Antibody Fv design against toxin ParE1/3/4

The target was the bacterial toxin ParE1/3/4: MSVRGKRVVLRREAVRSIDDAVDHYLQEAGAAVALKFVAALEEAWRHLRDFPSTGALRYGAELTIPGLRFWPLNKFPYLVFYIEREDEVDVLLVLHGSRDIPASLQADA

The starting Fv, numbered sequentially along each chain, was: VH: EVQLVESGGGLVQPGGSLRLSCAASGFTLSKAYMHWVRQAPGKGLEWVAVVLSDVNFYNYADSVKGRFTISADTSKNTAYLQMNSLRAEDTAVYYCSRQEDKTSDYLDYWGQGTLVTVSS VL: DIQMTQSPSSLSASVGDRVTITCRASQDTYNALAWYQQKPGKAPKLLIYSDSKLQSGVPSRFSGSRSGTDFTLTISSLQPEDFATYYCQQSRLSNLTATFGQGTKVEIK

Predicted structure:
Amino acid sequence: MSVRGKRVVLRREAVRSIDDAVDHYLQEAGAAVALKFVAALEEAWRHLRDFPSTGALRYGAELTIPGLRFWPLNKFPYLVFYIEREDEVDVLLVLHGSRDIPASLQADA
Amino acid sequence: EVQLVESGGGLVQPGGSLRLSCAASGFTLSKAYMHWVRQAPGKGLEWVAVVLSDVNFYNYADSVKGRFTISADTSKNTAYLQMNSLRAEDTAVYYCSRQEDKTSDYLDYWGQGTLVTVSS
Amino acid sequence: DIQMTQSPSSLSASVGDRVTITCRASQDTYNALAWYQQKPGKAPKLLIYSDSKLQSGVPSRFSGSRSGTDFTLTISSLQPEDFATYYCQQSRLSNLTATFGQGTKVEIK
Repeated sequence: MSVRGKRVVLRREAVRSIDDAVDHYLQEAGAAVALKFVAALEEAWRHLRDFPSTGALRYGAELTIPGLRFWPLNKFPYLVFYIEREDEVDVLLVLHGSRDIPASLQADA
Repeated sequence: EVQLVESGGGLVQPGGSLRLSCAASGFTLSKAYMHWVRQAPGKGLEWVAVVLSDVNFYNYADSVKGRFTISADTSKNTAYLQMNSLRAEDTAVYYCSRQEDKTSDYLDYWGQGTLVTVSS
Repeated sequence: DIQMTQSPSSLSASVGDRVTITCRASQDTYNALAWYQQKPGKAPKLLIYSDSKLQSGVPSRFSGSRSGTDFTLTISSLQPEDFATYYCQQSRLSNLTATFGQGTKVEIK
């Protein structure tokens, strides 16, 4: 057991939302920018692995999703939405900050 | 020289468990994306799971999520696939393979595979 | 979710023939595609990555190309050692999933 921190695991909808974002950057800005976005995701996974309780609680009560937190990606306008579990970080969605966050989370909940 | 060696396959009854190992040499496993890919007899390749142990990141195919757990032990340079609640459709040769890093979106090295048979 | 449809599922050809295998992605994700060769009883071996780049040690008779969602592997002059099954694979940069085509079995007459 040499891997530290909580396991970071994606829900299906998180996978899809990340795919959409990366496809967007690949199409609109090219591979170099898309790879920087992927690097920002890896940095977020490293942070949440170690510090899952540091994400903001902005939407949880409003949407009746207990424990919902978000963490912003470095240098990209995307938010990682997750719930801290006992043994894992459960990543629900990765959304652009300009999206209708309540609508996006309700559609996937 | 990059090498991947799978072990731990065998015969198991439905509902049983097995743990597969993938021993890596010639690179630092924690810096690579390590994948499990399976192939049912006479069938094609099916992706199963991935780990990037440096950041403790994991993803799974829908067909195995909740039953399989991919993990790594960086001190042994080894990846694992814990398979629980096994079903007949999990019968396959299981390969581990390497994606060197995020800039390489392909699987450049493969082990020789280990056979898992799920049968009454 | 990306589906990769390979065609044909099998073919028979003579030594010296030009052989063409096609993969079609169900949607354009702008991700690159790889080709693998698998001989009976052996693990897959990477042939081509990034749509058209040959892996080290792969003979120049192999080539890859892309047109939109259509990807092509060509063997310009089939050799006896090319008897194998060929798989295309598209990885998603974002979520690290790999999607394989169903495979194309090449039989030597």

All structures and binding outcomes here are computed predictions, with no experiments behind them.

The first candidate changed heavy Phe57 to Val and light Asn95 to Arg, and was predicted to bind more tightly. In CDR-H2, Val57 kept the contacts with target Leu10 and Trp45 and added Val8. In CDR-L3, Arg95 traded contact with target Val15 and a hydrogen bond to Asp19 for a salt bridge to Glu42. Either change could have supplied the gain, and both entered the parent sequence.

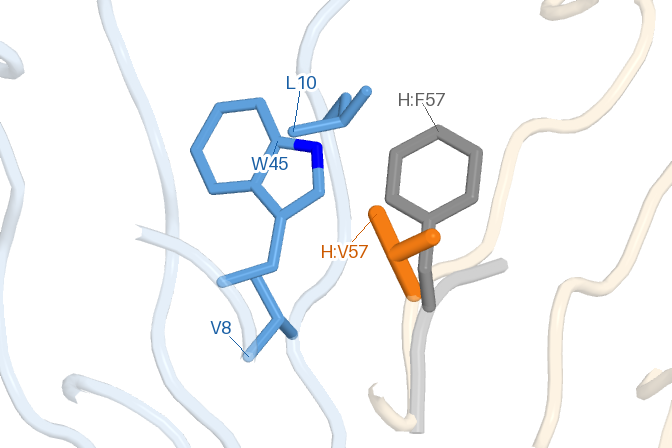
Heavy Phe57 to Val beside target Val8, Leu10 and Trp45, with the old side chain gray, the new one orange and target residues blue. Dashes in these pictures mark polar contacts in a single prediction; the discussion ignores those that don't recur across predictions.

With heavy Tyr58 to Phe, the candidate was a worse predicted binder than the parent sequence. This CDR-H2 residue still lay against target Arg7 and Val9, but its backbone hydrogen bonds to Val8 and Leu10 were gone. Removing a side-chain hydroxyl does not directly explain that loss.

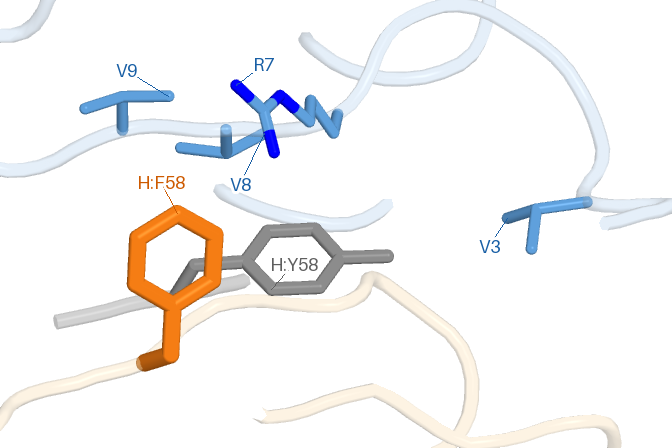
Heavy Tyr58 to Phe near target Arg7, Val8 and Val9.

Light Leu96 to Met, in CDR-L3, greatly weakened modelled binding. Leucine had touched target Leu10 and Ile18, whereas methionine reached only Leu10. The branched side chain probably filled this hydrophobic patch better.

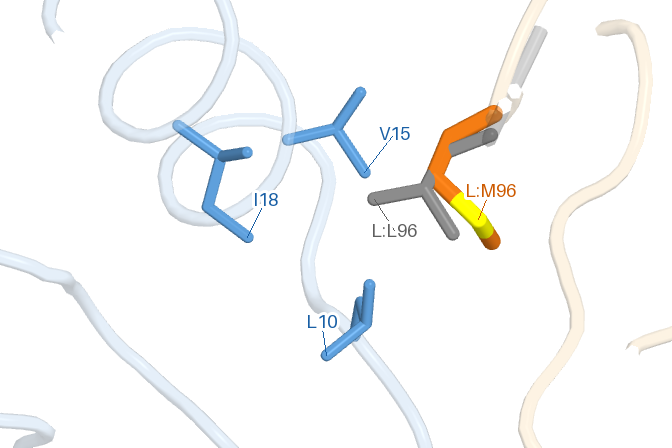
Light Leu96 to Met near target Leu10, Val15 and Ile18.

Changing light Asn31 to Lys and light Ser94 to Glu seemed to hurt predicted binding badly. Lys31, in CDR-L1, replaced a hydrogen bond to target Asp23 with a salt bridge and met Leu26. Glu94, in CDR-L3, lost the hydrogen bond to target Asp19 and only grazed Ile18 and Val38, while light Arg95 lost its salt bridge. A carboxylate may be unwelcome among these acidic and nonpolar residues, though the changes were not separated.

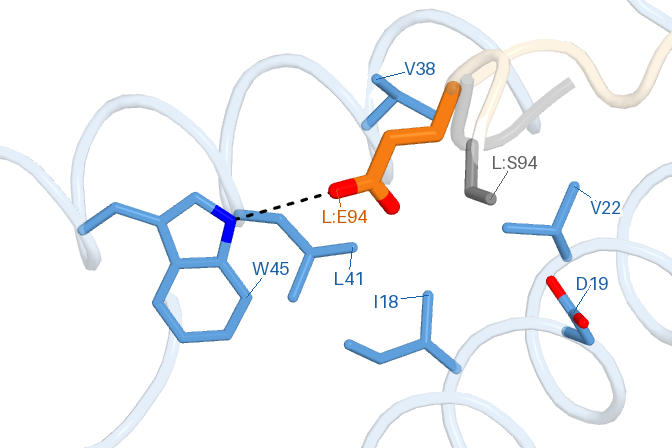
Light Ser94 to Glu near target Ile18, Asp19, Val22 and Val38.

With light Arg95 to Glu, the Fv was expected to bind far less readily. The model could not place it reliably, so the new contacts were unknown. Reversing the charge of the residue paired with target Glu42 plausibly turned attraction into repulsion.

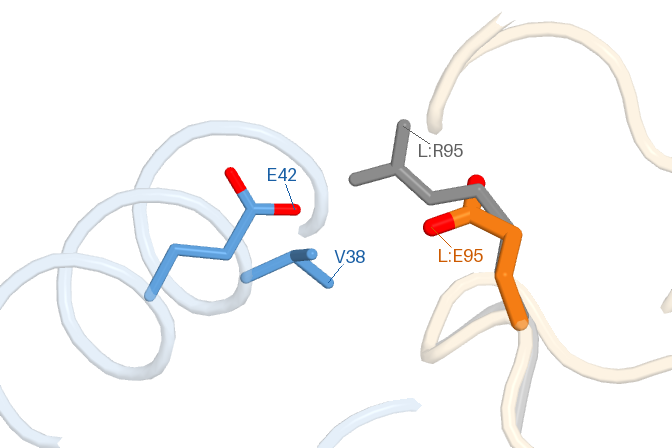
Light Arg95 to Glu near target Val38 and Glu42.

Heavy Val55 to Ile together with light Leu93 to Phe lowered predicted affinity. Ile55, in CDR-H2, kept target Trp45 and Arg46 and added Glu42, but neighboring heavy Asp54 lost its salt bridge to Arg46. Phe93, in CDR-L3, kept target Leu26 and Leu35 while exchanging Val22 for Ala31. Extra bulk at either site may have disturbed the fit.

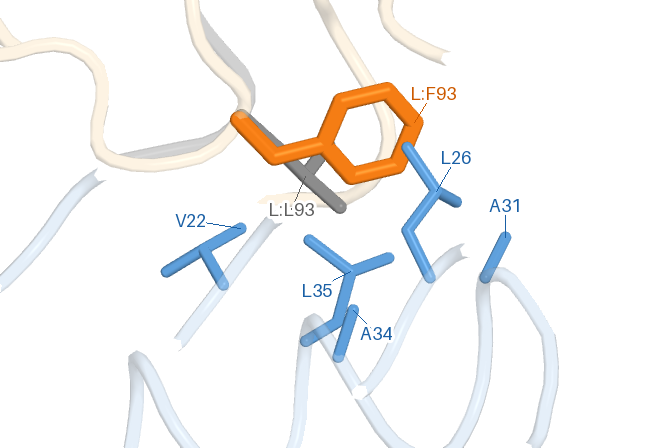
Light Leu93 to Phe near target Val22, Leu26, Ala31 and Leu35.

Changing light Thr29 to Asn was predicted to make binding much weaker. This CDR-L1 threonine had rested against target Asp23, whereas asparagine only skimmed Asp23 and Leu26. The looser contact may have contributed, but hardly explained so large a drop.

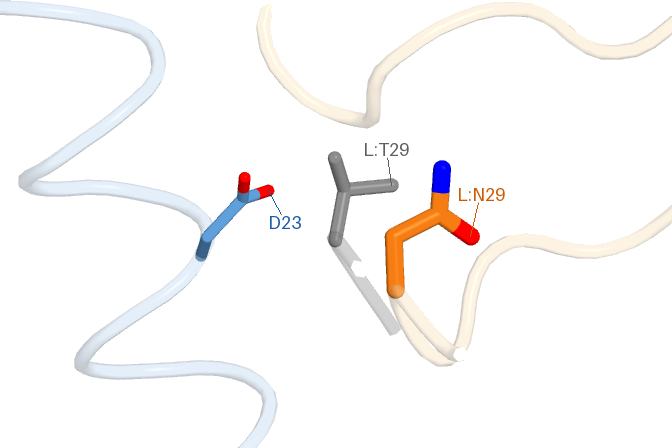
Light Thr29 to Asn beside target Asp23.

The candidate with heavy Ser104 to Thr was a poorer binder than the parent sequence in the model. Serine, in CDR-H3, had only brushed target Leu35, and threonine made no lasting contact. So marginal an interaction left the cause unclear.

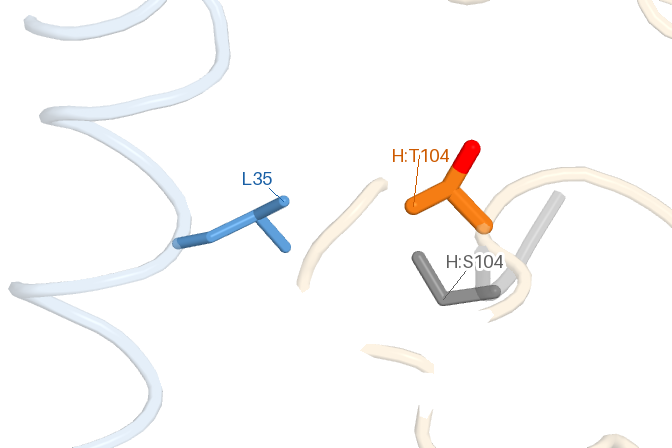
Heavy Ser104 to Thr near target Leu35.

Light Leu93 to Ile weakened computed binding. Isoleucine kept target Val22, Leu26 and Leu35 and also reached Ala31 and Ala34. The contacts did not explain the decline, and touching more of this helical surface was evidently not enough.

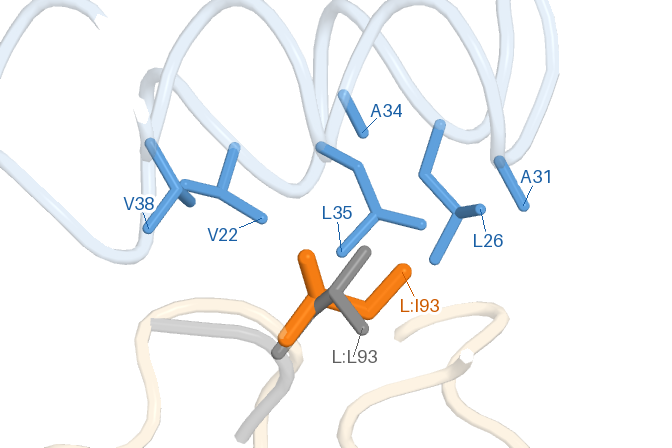
Light Leu93 to Ile among target Val22, Leu26, Ala31, Ala34 and Leu35.

Pairing heavy Leu52 to Asp with heavy Tyr58 to Leu appeared very harmful to predicted binding. In CDR-H2, Leu52 had lain against target Glu42, so aspartate brought negative charges together. Leu58 kept the backbone hydrogen bonds and the contact with target Arg7, but lost Val9. Repulsion and reduced cover of the target strand could both have mattered.

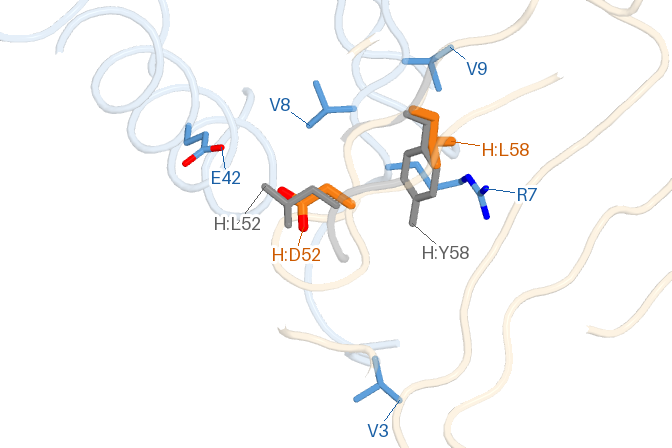
Heavy Tyr58 to Leu and heavy Leu52 to Asp near target Arg7, Val8, Val9 and Glu42.

After light Thr29 to Ser, the Fv was predicted to bind less readily. Without threonine's methyl group, the contact with target Asp23 became faint. Taken with the asparagine result, this suggested that threonine's branched shape suited the site.

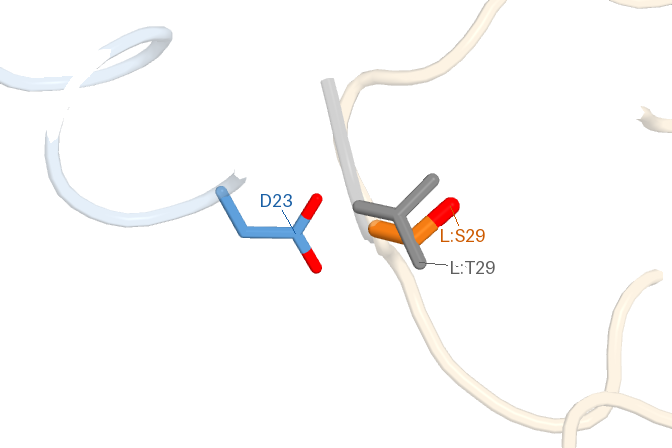
Light Thr29 to Ser beside target Asp23.

Light Ser94 to Lys sharply reduced modelled affinity. Lysine lay against target Val38 instead of bonding to Asp19. Light Arg95 switched from target Glu42 to Asp19 and Asp23, and light Asn31 lost its hydrogen bond to Asp23. Since glutamate had also displaced these partners of positions 94 and 95, side-chain size was a likelier problem than the sign of the charge.

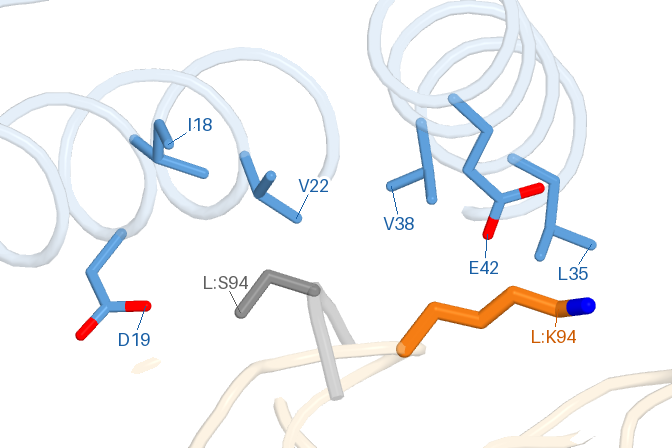
Light Ser94 to Lys near target Asp19, Val22, Val38 and Glu42.

Introducing heavy Asn56 to Thr and heavy Asn59 to Leu, both in CDR-H2, was expected to weaken binding greatly. Thr56 kept its backbone bond to target Val8 and its contact with Arg49, but lost Val3 and asparagine's hydrogen bonds to the backbone of Arg4, Gly5 and Lys6. Leu59 added target Leu10 to its Val15 contact, while light Arg95 left Glu42 for Asp19. The lost hydrogen bonds were a plausible cause, though neither change was tested alone.

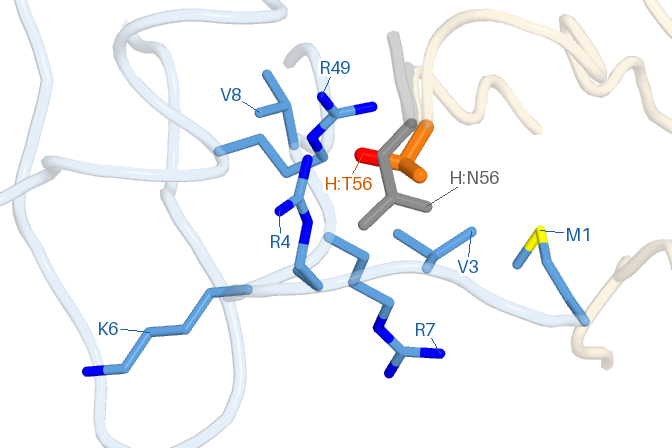
Heavy Asn56 to Thr near target Val3, Arg4, Lys6, Val8 and Arg49.

The candidate with heavy Val57 to Leu was a better predicted binder than the parent sequence. Leucine met the same target residues, Val8, Leu10 and Trp45, and probably filled the hydrophobic space between strand and helix more fully. Heavy Asn59 lost touch with target Val15, as in several weaker candidates, so that contact seemed dispensable. Leu57 was carried into the parent sequence.

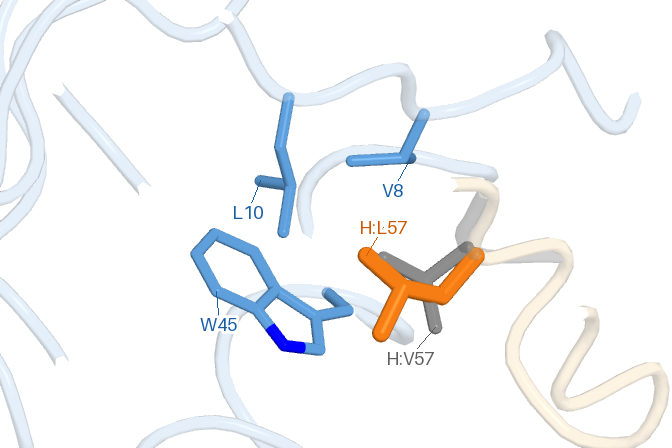
Heavy Val57 to Leu beside target Val8, Leu10 and Trp45.

Heavy Val55 to Ile combined with light Arg95 to Leu weakened modelled binding. Ile55 again reached target Glu42, while heavy Leu52 lost contact with it. Leu95 gave up the salt bridge to Glu42 and found no stable partner. This fitted a preference for positive charge at 95, although Ile55 may have shared the blame.

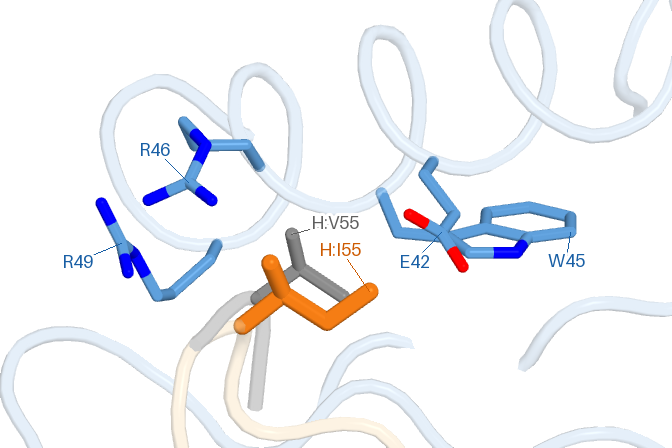
Heavy Val55 to Ile near target Glu42, Trp45 and Arg46.

Changing heavy Val55 to Thr and heavy Leu57 to Trp seemed to hurt considerably in the prediction. Thr55 kept target Trp45 but lost Arg46, and Trp57 exchanged Val8 for Val38. Heavy Tyr58 and Tyr60 both lost target Val9, and Tyr58 also lost its backbone bond to Leu10. The large indole may have pushed the loop off the target strand, though its effect was not isolated.

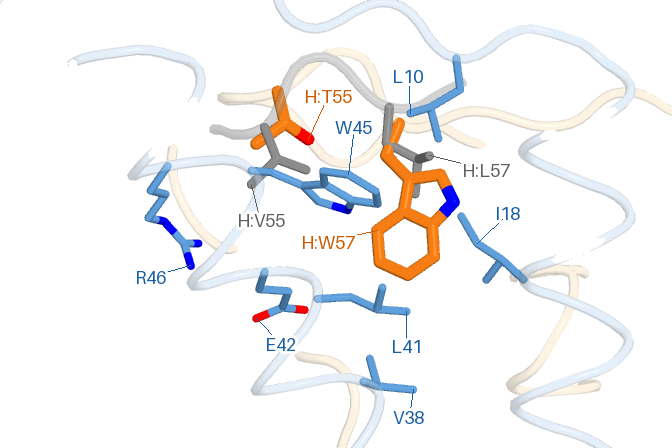
Heavy Leu57 to Trp and heavy Val55 to Thr near target Leu10, Val38, Trp45 and Arg46, with the old binder laid onto the new pose.

With heavy Leu57 to Asn and light Asn31 to Lys, the Fv was predicted to bind much less readily. Asn57 formed hydrogen bonds to target Trp45 and the Val8 backbone, but gave up nonpolar contact with Val8 and Leu10. Lys31 again formed a salt bridge to target Asp23 and touched Leu26. An amide probably suited the hydrophobic site poorly, but Lys31 had now appeared in two much weaker candidates and could not be cleared.

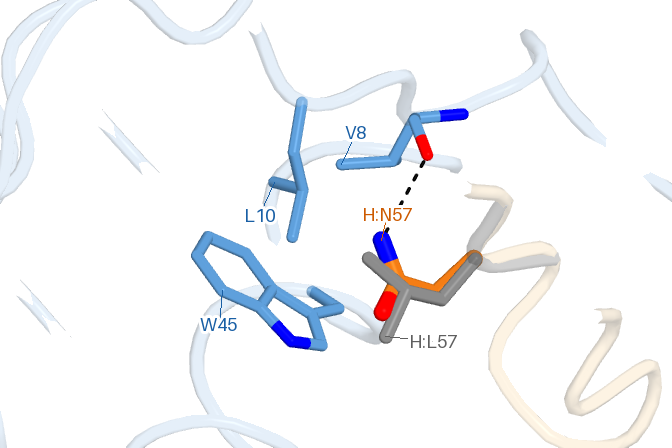
Heavy Leu57 to Asn beside target Val8, Leu10 and Trp45.

Heavy Tyr58 to Phe with light Ser94 to Ile reduced predicted affinity. Phe58 kept its backbone hydrogen bonds this time, so their earlier loss was not inevitable, but heavy Leu57 lost target Val8. Ile94 lay against target Val38 and, like the other replacements for serine, lost the hydrogen bond to Asp19. Either change could have contributed.

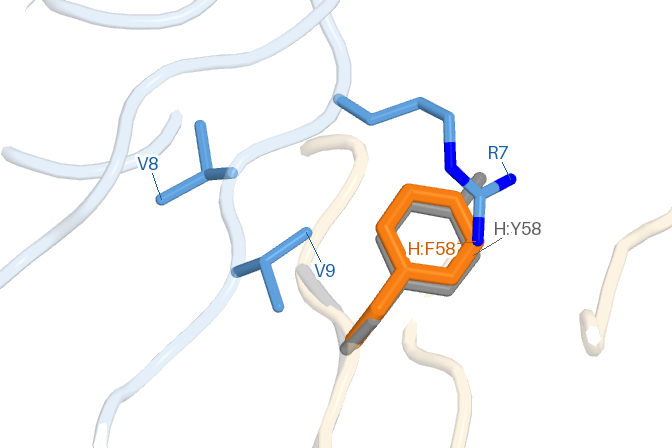
Heavy Tyr58 to Phe near target Arg7, Val8 and Val9.

The best design overall differed from the start by heavy Phe57 to Leu and light Asn95 to Arg. It had a confidently modelled interface and far better predicted binding than the starting Fv.

Its sequence was: VH: EVQLVESGGGLVQPGGSLRLSCAASGFTLSKAYMHWVRQAPGKGLEWVAVVLSDVNLYNYADSVKGRFTISADTSKNTAYLQMNSLRAEDTAVYYCSRQEDKTSDYLDYWGQGTLVTVSS VL: DIQMTQSPSSLSASVGDRVTITCRASQDTYNALAWYQQKPGKAPKLLIYSDSKLQSGVPSRFSGSRSGTDFTLTISSLQPEDFATYYCQQSRLSRLTATFGQGTKVEIK

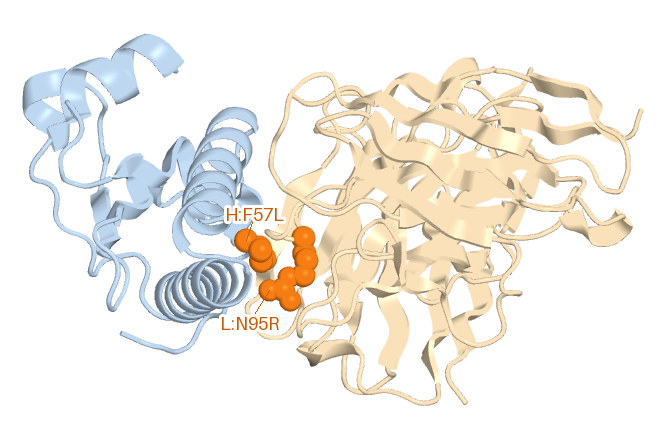
The final complex, with the target pale blue, the binder pale orange and the side chains that differ from the start as orange spheres.

The predictions favored a CDR-H2 that paired with the target strand from Val8 to Leu10. Heavy Asn56 supplied an amide for the preceding loop's backbone, heavy Tyr58 covered target Arg7 and Val9, and heavy Leu57 gave a medium-sized aliphatic side chain to target Val8, Leu10 and Trp45. Nonpolar heavy Leu52 and Val55 lay along the adjacent helix. Heavy Asp54 paired with target Arg46, and heavy Asp62 and light Asp1 with Arg12, although these were never varied.

On the light chain, the predictions favored Arg95 opposite target Glu42, a small Ser94 bonding to Asp19, and Thr29 against Asp23, with Arg92 and Asn31 also serving this acidic patch. Leucine was preferred at light 93, against target Val22, Leu26 and Leu35, and at light 96, against Leu10 and Ile18. The predictions disfavored acidic residues near target Glu42, larger side chains at light 94, and aromatic or polar residues at heavy 57, though several of these were seen only in paired changes. An added contact or salt bridge did not by itself mean better predicted binding.